Designing an antibody Fv against Salmonella SsaE

The target is SsaE, a type III secretion system chaperone from Salmonella enterica I: MLLHSREEAKGIILQLRAARKQLEENNGKLQDPQQYQQNTLLLEAIEQAENIINIIYYRYHNSALVVSEQE

The starting Fv, with VH and VL each numbered sequentially rather than by an antibody scheme, is: VH: EVQLLESGGGLVQPGGSLRLSCAASGFTFSNALMSWVRQAPGKGLEWVSAIYGLDGAIYYADSVKGRFTISRDNSKNTLYLQMNSLRAEDTAVYYCAKSINQLLIFAFWGQGTLVTVSS VL: DIQMTQSPSSLSASVGDRVTITCRASQSIDDALNWYQQKPGKAPKLLIYAASTLQSGVPSRFSGSGSGTDFTLTISSLQPEDFATYYCQQNYIPPPTFGQGTKVEIK

Predicted structure:
């Protein structure tokens, strides 16, 4: 499955980081408080998704999934 | 601001027991991956134990398995280390550490508490 | 367990020098390598994690590189406050393990 493959799991982390980066850029341009609040909730959800993947990967593989910022 | 403060260190004879505490503030303690890391005088760093907040999983270094017990009280924002059957080689400054990203990356540290095991 | 070996054990350098410290793992640890600074009587401070990611609040003169088994911490222009002992640490496979440390002294 997806979390069986280190490369596929890394791919998901990189996609989550790209989404976070885009939302952070959008927040820098927003003047609508409701849209800003929605984007903040999405950023929190992305952070939690990364944390969950890190935990589950570690439990399944007995090794850490570490993805550097430059990958 | 993350703050960690260890207490409970002291002088104890071999075979004795101590309980260390770490008071935490400035973050959601119940979710945190917390560790104890120790440093013998004039020596390097050694990880001792970790407890995950999310699923409660606990890990120990082989050198302390069966003698030390890590625990947490989320209502008091406090991490504990119960140390039994202490040996001279357990002499160290004991640090409480908080990780980031749910990985064993020790991003925040307390000031440490000294445990001395000597006859 | 994964052994972490640092080189050199100590070094002396002048303010403004470029300093490099190396860390070698006994087996591949991918990018799961962290660097800490410790001053006498103080707790360690995280500088770099995931081999090359700078921790918030750490000066940009610190950088990390490497992957697999060989890693480097670089201080591009040494400052008086960088006098300390530096440790690498792997978090790839439990137990997490530290290098023996590199003491950096300012001439």
């Amino acid at each position: 499955m997806l979390l069986h493959s280190r490369e596929e799991a890394k791919g998901i982390i990189l996609q989550l980081r790209a989404a976070r980066k885009q939302l952070e850029e959008n927040n820098g341009k927003l003047q609508d408080p409701q849209q800003y609040q929605q984007n903040t909730l999405l950023l929190e959800a992305i952070e939690q998704a990364e944390n969950i993947i890190n935990i589950i990967y570690y439990r399944y593989h007995n090794s850490a999934l570490v993805v550097s910022e430059q990958e | 601001e993350v703050q960690l403060l260890e207490s409970g260190g002291g002088l104890v004879q071999p075979g004795g027991s101590l309980r260390l505490s770490c008071a935490a503030s400035g973050f959601t303690f119940s979710n945190a991956l917390m560790s104890w890391v120790r440093q013998a005088p004039g020596k390097g760093l050694e990880w001792v134990s970790a407890i995950y907040g999310l699923d409660g999983a606990i890990y120990y270094a082989d050198s302390v398995k069966g003698r030390f017990t890590i625990s947490r009280d989320n209502s008091k924002n406090t991490l504990y280390l119960q140390m039994n059957s202490l040996r001279a080689e357990d002499t160290a400054v004991y640090y409480c550490a908080k990780s980031i990203n749910q990985l064993l990356i020790f991003a925040f540290w307390g000031q440490g508490t000294l445990v001395t095991v000597s006859s | 367990d994964i052994q972490m070996t640092q080189s050199p054990s100590s070094l002396s350098a002048s303010v403004g020098d470029r300093v490099t410290i190396t860390c070698r793992a006994s087996q591949s640890i991918d990018d799961a390598l962290n660097w800490y600074q410790q001053k006498p009587g103080k707790a360690p401070k995280l500088l770099i994690y995931a081999a090359s990611t700078l921790q918030s609040g750490v000066p940009s003169r610190f950088s990390g590189s490497g992957s697999g088994t060989d890693f480097t911490l670089t201080i591009s222009s040494l400052q008086p406050e960088d006098f300390a002992t530096y440790y690498c640490q792997q978090n790839y496979i439990p137990p997490p393990t530290f290098g023996q440390g590199t003491k950096v002294e300012i001439k």

All structures and outcomes here are computational predictions about the binding interface, not measurements.

With VL Pro94Asn, is predicted binding to the target tightened or loosened? Seemingly neither. Pro94, in CDR-L3, rests against target Tyr58. Asparagine keeps that contact and adds hydrogen bonds to Tyr58, including one through its backbone. New hydrogen bonds need not bring a net gain, perhaps because polar groups must give up water to form them. The starting design remains the baseline.

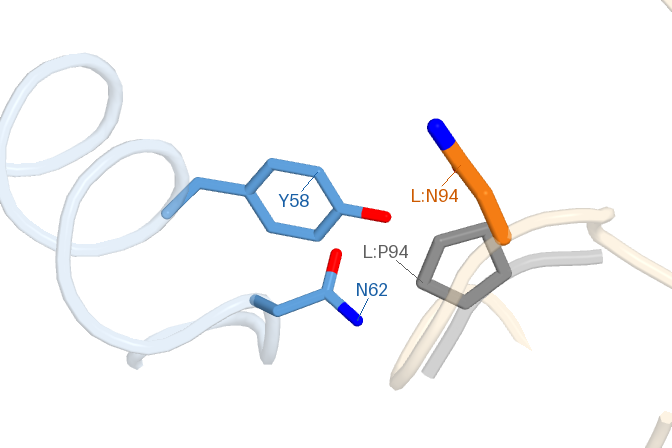
VL Pro94Asn beside target Tyr58 and Asn62, with the old side chain gray, the new one orange and target residues blue. These views use one predicted model apiece and draw its polar contacts as dashes; only those that persist from model to model count as bonds in the text.

Does VL Ala32Trp + VL Ala50Tyr give the target a stronger partner than the baseline? No, it is predicted to give a far weaker one. Ala32 in CDR-L1 lies against target Val66, and Ala50 in CDR-L2 against target Ser68. With both enlarged, the Fv cannot be placed reliably on the target. The rings may crowd this target loop, though either could be responsible.

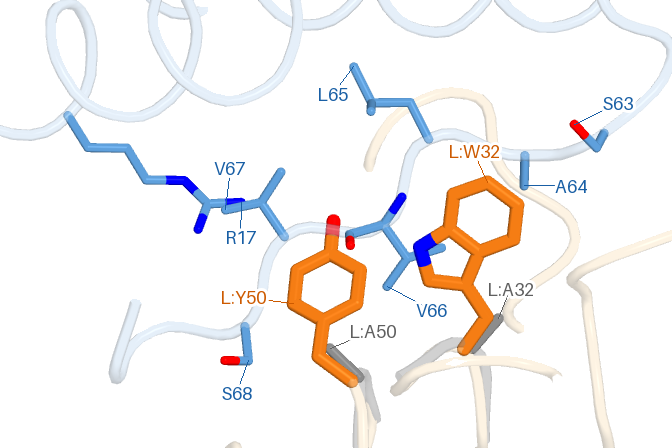
VL Ala32Trp + VL Ala50Tyr laid onto the baseline pose, with target Arg17 and Ser63 through Ser68.

How would binding shift if the binder took on VH Tyr52Leu? It would likely weaken a great deal. Tyr52 in CDR-H2 packs against Ile55 on a target helix, and the leucine variant has no dependable binding geometry. Leucine is a reasonable neighbor for isoleucine in general, so hydrophobicity alone seems insufficient here; reach or shape may matter more.

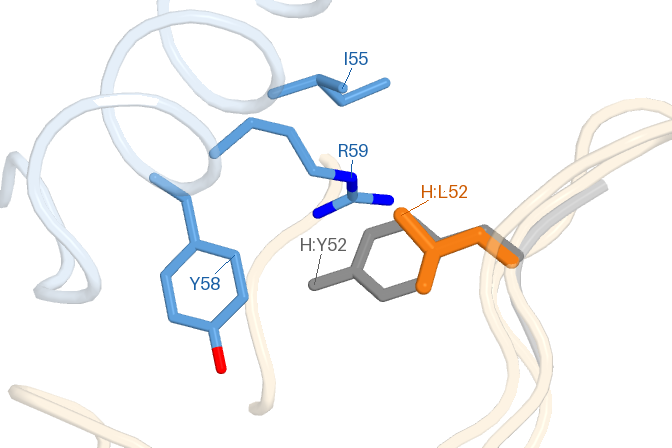
VH Tyr52Leu laid onto the baseline pose, near target Ile55, Tyr58 and Arg59.

Would VH Asn101Thr + VL Thr53Tyr tighten or loosen the grip on the target? Loosen it greatly, according to the prediction. Asn101 in CDR-H3 hydrogen-bonds through its backbone to target Asn54, while Thr53 in CDR-L2 touches target Glu69. The variant's placement is too uncertain to reveal new contacts, and the loss cannot be assigned to either substitution.

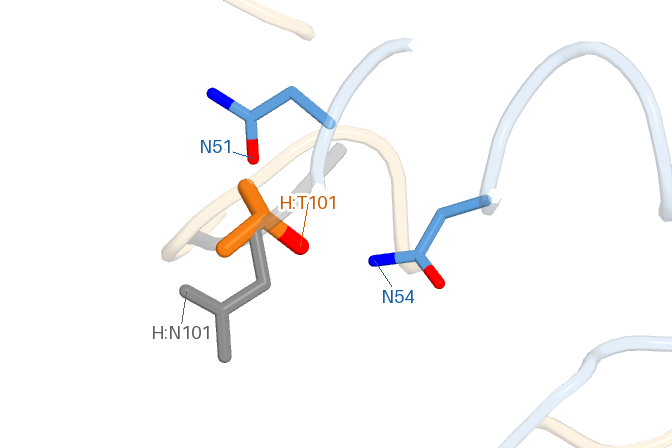
VH Asn101Thr laid onto the baseline pose, near target Asn51 and Asn54.

With VH Leu104Phe + VL Asp31Glu, is modelled binding tightened or loosened? Tightened, by the look of it. Leu104 in CDR-H3 has no consistent contact, whereas phenylalanine reaches target Tyr58, which VH Tyr59 stops packing against. In CDR-L1, Asp31 sits near the like charge of target Glu71, while glutamate only grazes target Val66 and Ser68. Aromatic packing, eased repulsion or both could explain the gain. Both substitutions enter the baseline.

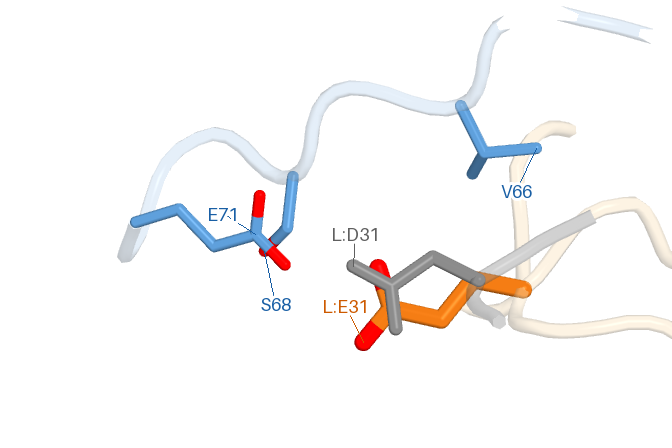
VL Asp31Glu with target Val66, Ser68 and Glu71.

Does VH Leu103Phe make the Fv a stronger partner than this new baseline? No, a far weaker one in the prediction. Leu103 in CDR-H3 sits against target Asn54, and with phenylalanine no convincing complex emerges. A flat, rigid ring may fit this spot less well than a smaller, branched side chain.

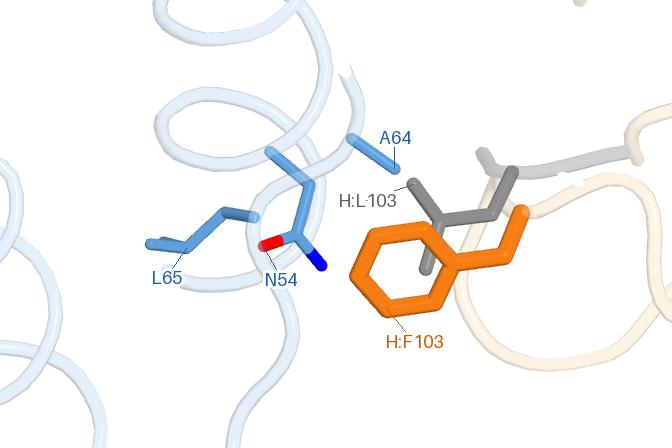
VH Leu103Phe with target Asn54, Ala64 and Leu65.

How would binding respond to VL Pro94Gln? It would probably not shift. Proline touches target Tyr58 and Asn62. Glutamine stays against Tyr58 and gains a backbone hydrogen bond to it, but gives up Asn62. The trade may be roughly even, and the baseline is unchanged.

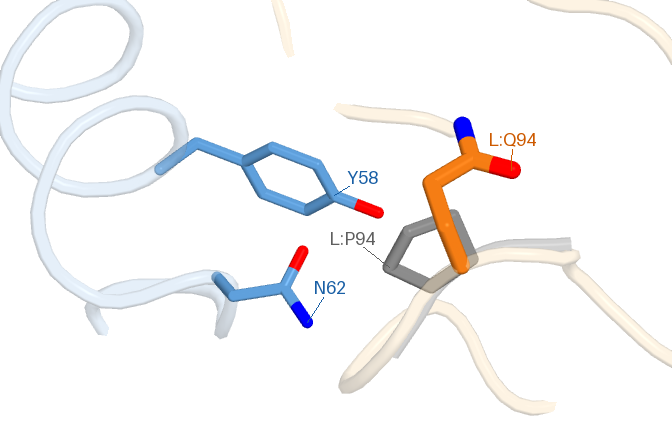
VL Pro94Gln with target Tyr58 and Asn62.

Would VH Asp55Ala + VH Leu103Tyr tighten or loosen the grip? It is expected to loosen it severely. Alanine cannot make the salt bridge from Asp55 in CDR-H2 to target Arg59, and tyrosine puts a ring where Leu103 meets target Asn54. No trustworthy arrangement results. Since phenylalanine at VH 103 is damaging by itself, this trial cannot tell us what the salt bridge is worth.

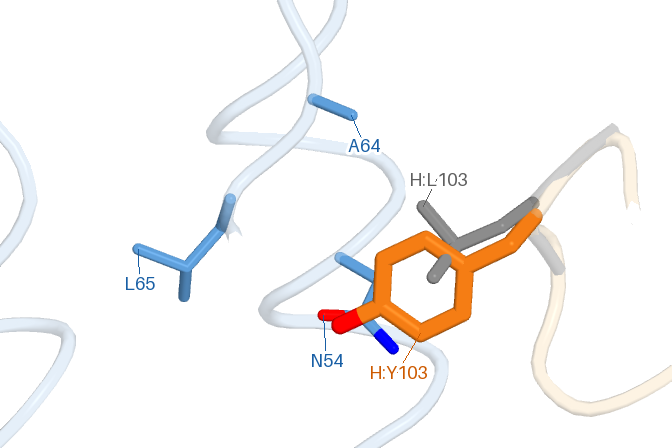
VH Leu103Tyr laid onto the baseline pose, near target Asn54, Ala64 and Leu65.

With VH Asn101Lys, is computed binding tighter or looser? Apparently neither. The hydrogen bond to target Asn54 survives, as a bond made by the backbone often can when the side chain changes. Lysine also brings its positive charge near target Arg17, with no evident net cost. The baseline keeps asparagine.

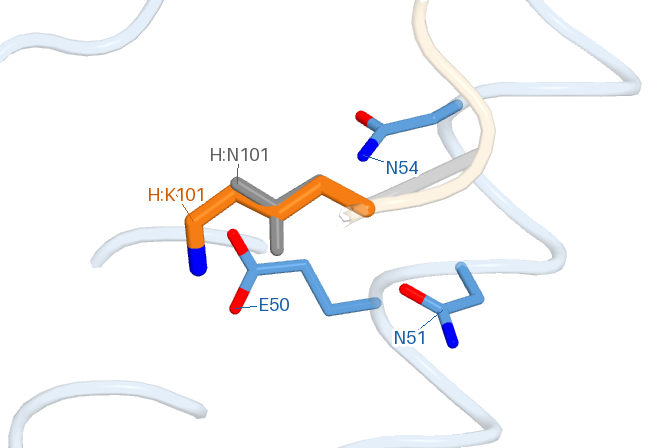
VH Asn101Lys with target Glu50, Asn51 and Asn54.

Does the target get a stronger partner from VH Leu103Asp + VL Asp30Glu? No, a much weaker one is predicted. In the baseline, Leu103 meets target Asn54, while Asp30 in CDR-L1 forms a salt bridge with target Arg6 and touches target Val66. The variant cannot be positioned with confidence. Burying a charge in leucine's place could be costly, and the longer glutamate could disturb the salt bridge, but the effects are not separated.

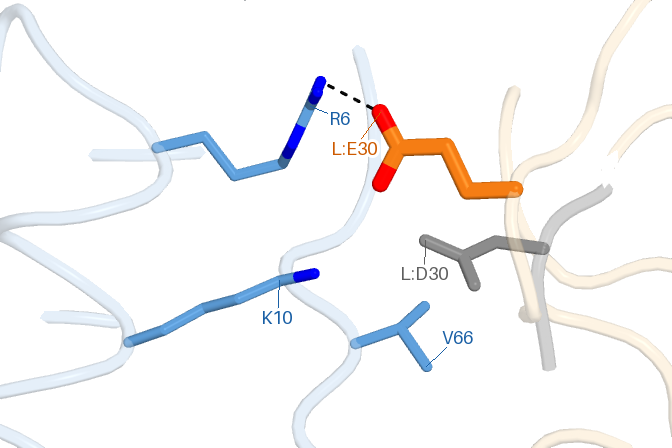
VL Asp30Glu with target Arg6, Lys10 and Val66.

How would binding change if the binder took on VH Tyr59His? It would probably stay about the same. In this baseline, Tyr59 in CDR-H2 only brushes target Arg59, and histidine does likewise. Elsewhere, VL Tyr92 gains contact with target Val66 without a clear benefit, so the tyrosine at VH 59 stays.

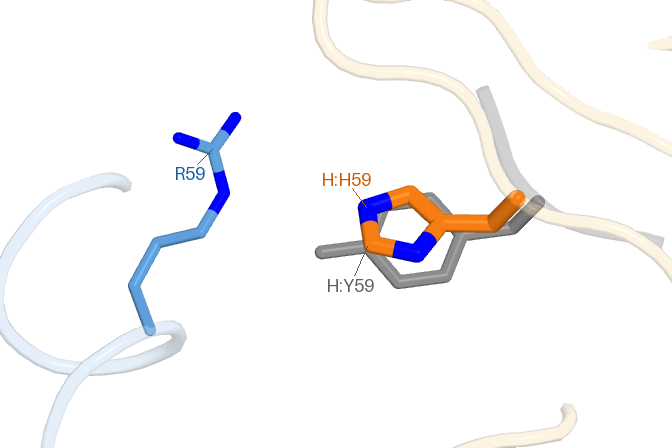
VH Tyr59His with target Arg59.

Would VL Thr53Asp tighten or loosen the modelled grip? Tighten it, by a large margin. Threonine by now makes only glancing contact with target Glu69. Aspartate lies against target Ser68 and Glu69, hydrogen-bonding to Ser68 and to the backbone of Glu69. VL Ala50 also gains packing with that serine, and VL Ser52 a hydrogen bond to it. An acid beside a glutamate might look unpromising, but a carboxylate is a good acceptor for hydroxyl and backbone NH groups, which plausibly secures the loop. Asp53 joins the baseline.

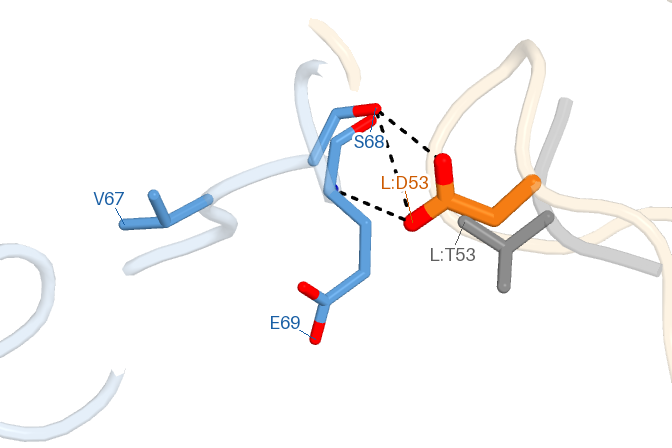
VL Thr53Asp with target Val67, Ser68 and Glu69.

With VL Glu31Ile + VL Pro94Gln, is binding tightened or loosened? Tightened, the prediction suggests. Where Glu31 merely skims the target loop, isoleucine packs along its Val66, Val67 and Ser68. Gln94 again exchanges contact with target Asn62 for a backbone hydrogen bond to target Tyr58, while VL Ala50 and Ser52 lose their contacts with target Ser68. Pro94Gln alone is neutral on an earlier baseline, which points toward hydrophobic packing by Ile31 without isolating it. Both substitutions are carried forward.

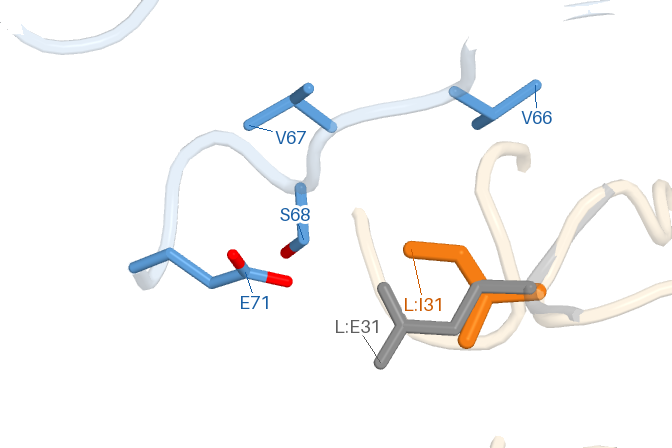
VL Glu31Ile with target Val66, Val67, Ser68 and Glu71.

On this baseline, does VH Leu103Phe give the target a stronger partner? No, it is predicted to give a weaker one. This time the complex can be modelled, with phenylalanine keeping the contact with target Asn54 and also reaching target Ala64, Leu65 and Val66. However, VH Tyr52 loses its packing against target Arg59. The ring may gain its contacts at the expense of the surrounding fit, and leucine stays.

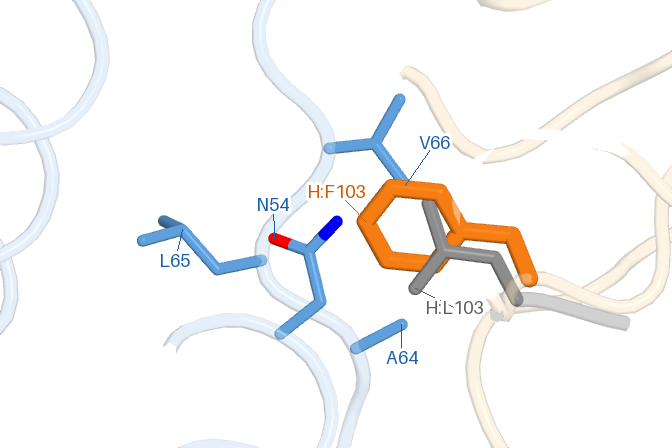
VH Leu103Phe with target Asn54, Ala64, Leu65 and Val66.

How would binding shift with VH Tyr59Asn + VH Gln102Asn? It would likely weaken. Tyr59 hydrogen-bonds to target Arg59 in this baseline, whereas Asn59 finds no lasting contact. In CDR-H3, Asn102 still meets target Asn51 and Ile55, as glutamine does. Elsewhere, VH Tyr52 loses target Arg59 and VL Ile31 loses target Val67. Shorter side chains may support the interface less well, though neither substitution is tested alone.

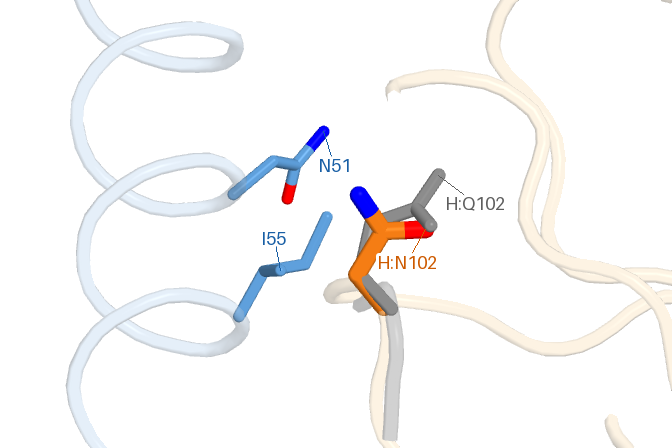
VH Gln102Asn with target Asn51 and Ile55.

Would VH Tyr52Arg tighten or loosen the predicted grip? Neither, likely. Tyrosine touches target Ile55 and Arg59. Arginine keeps only Ile55, and VH Tyr59 loses its hydrogen bond to target Arg59. Arginine's long side chain and flat tip may stand in for tyrosine in a way that leucine cannot. The baseline keeps Tyr52.

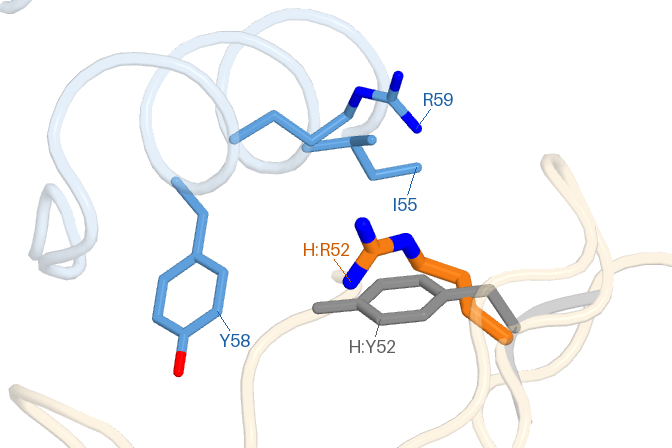
VH Tyr52Arg with target Ile55, Tyr58 and Arg59.

The best design carries VH Leu104Phe + VL Asp31Ile + VL Thr53Asp + VL Pro94Gln relative to the start. It is predicted to bind far better than the starting Fv, with a confidently modelled interface.

Its sequence is: VH: EVQLLESGGGLVQPGGSLRLSCAASGFTFSNALMSWVRQAPGKGLEWVSAIYGLDGAIYYADSVKGRFTISRDNSKNTLYLQMNSLRAEDTAVYYCAKSINQLFIFAFWGQGTLVTVSS VL: DIQMTQSPSSLSASVGDRVTITCRASQSIDIALNWYQQKPGKAPKLLIYAASDLQSGVPSRFSGSGSGTDFTLTISSLQPEDFATYYCQQNYIQPPTFGQGTKVEIK

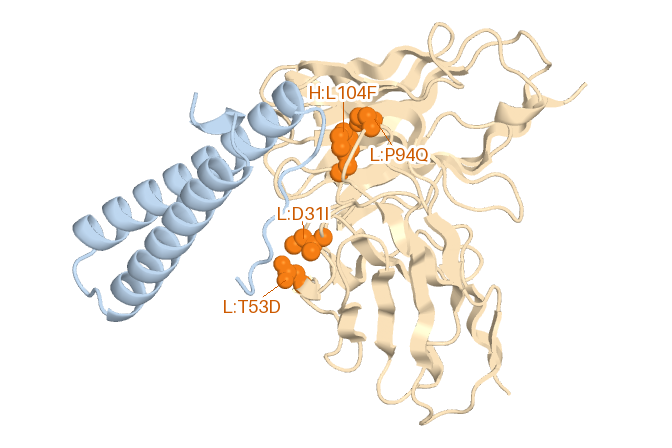
The whole final complex, with the target pale blue, the binder pale orange and the side chains that differ from the start as orange spheres.

What, then, does SsaE want from a binder? The predictions favor holding both its helix from Asn51 to Arg59 and the loop that follows. Along the loop, the clearest single gain comes from a short hydrogen-bond acceptor, VL Asp53, facing target Ser68 and the Glu69 backbone. Hydrophobic VL Ile31 and small VL Ala32 appear to suit the target's valine stretch. The best design also retains a backbone hydrogen bond from VL Tyr92 to target Ala64, and a salt bridge from VL Asp30 to target Arg6.

On the helix, the favored arrangement has leucine at VH 103 against target Asn54, a long side chain such as tyrosine or arginine at VH 52 against target Ile55, and aromatic VH Phe104 against target Tyr58, although Phe104 is introduced only as part of a pair. VH Leu54 and Gln102 add packing against target Ile55, while VH Asp55 and Tyr59 give target Arg59 polar partners. There is some freedom at VL 94, which accepts proline, asparagine or glutamine, and at VH 101, which accepts lysine.

The predictions argue directly against phenylalanine at VH 103 and leucine at VH 52. With less certainty about which substitution is responsible, they also disfavor tyrosine or aspartate at VH 103, bulky rings at VL 32 and 50 together, threonine at VH 101 combined with tyrosine at VL 53, and shortening both VH 59 and 102 to asparagine.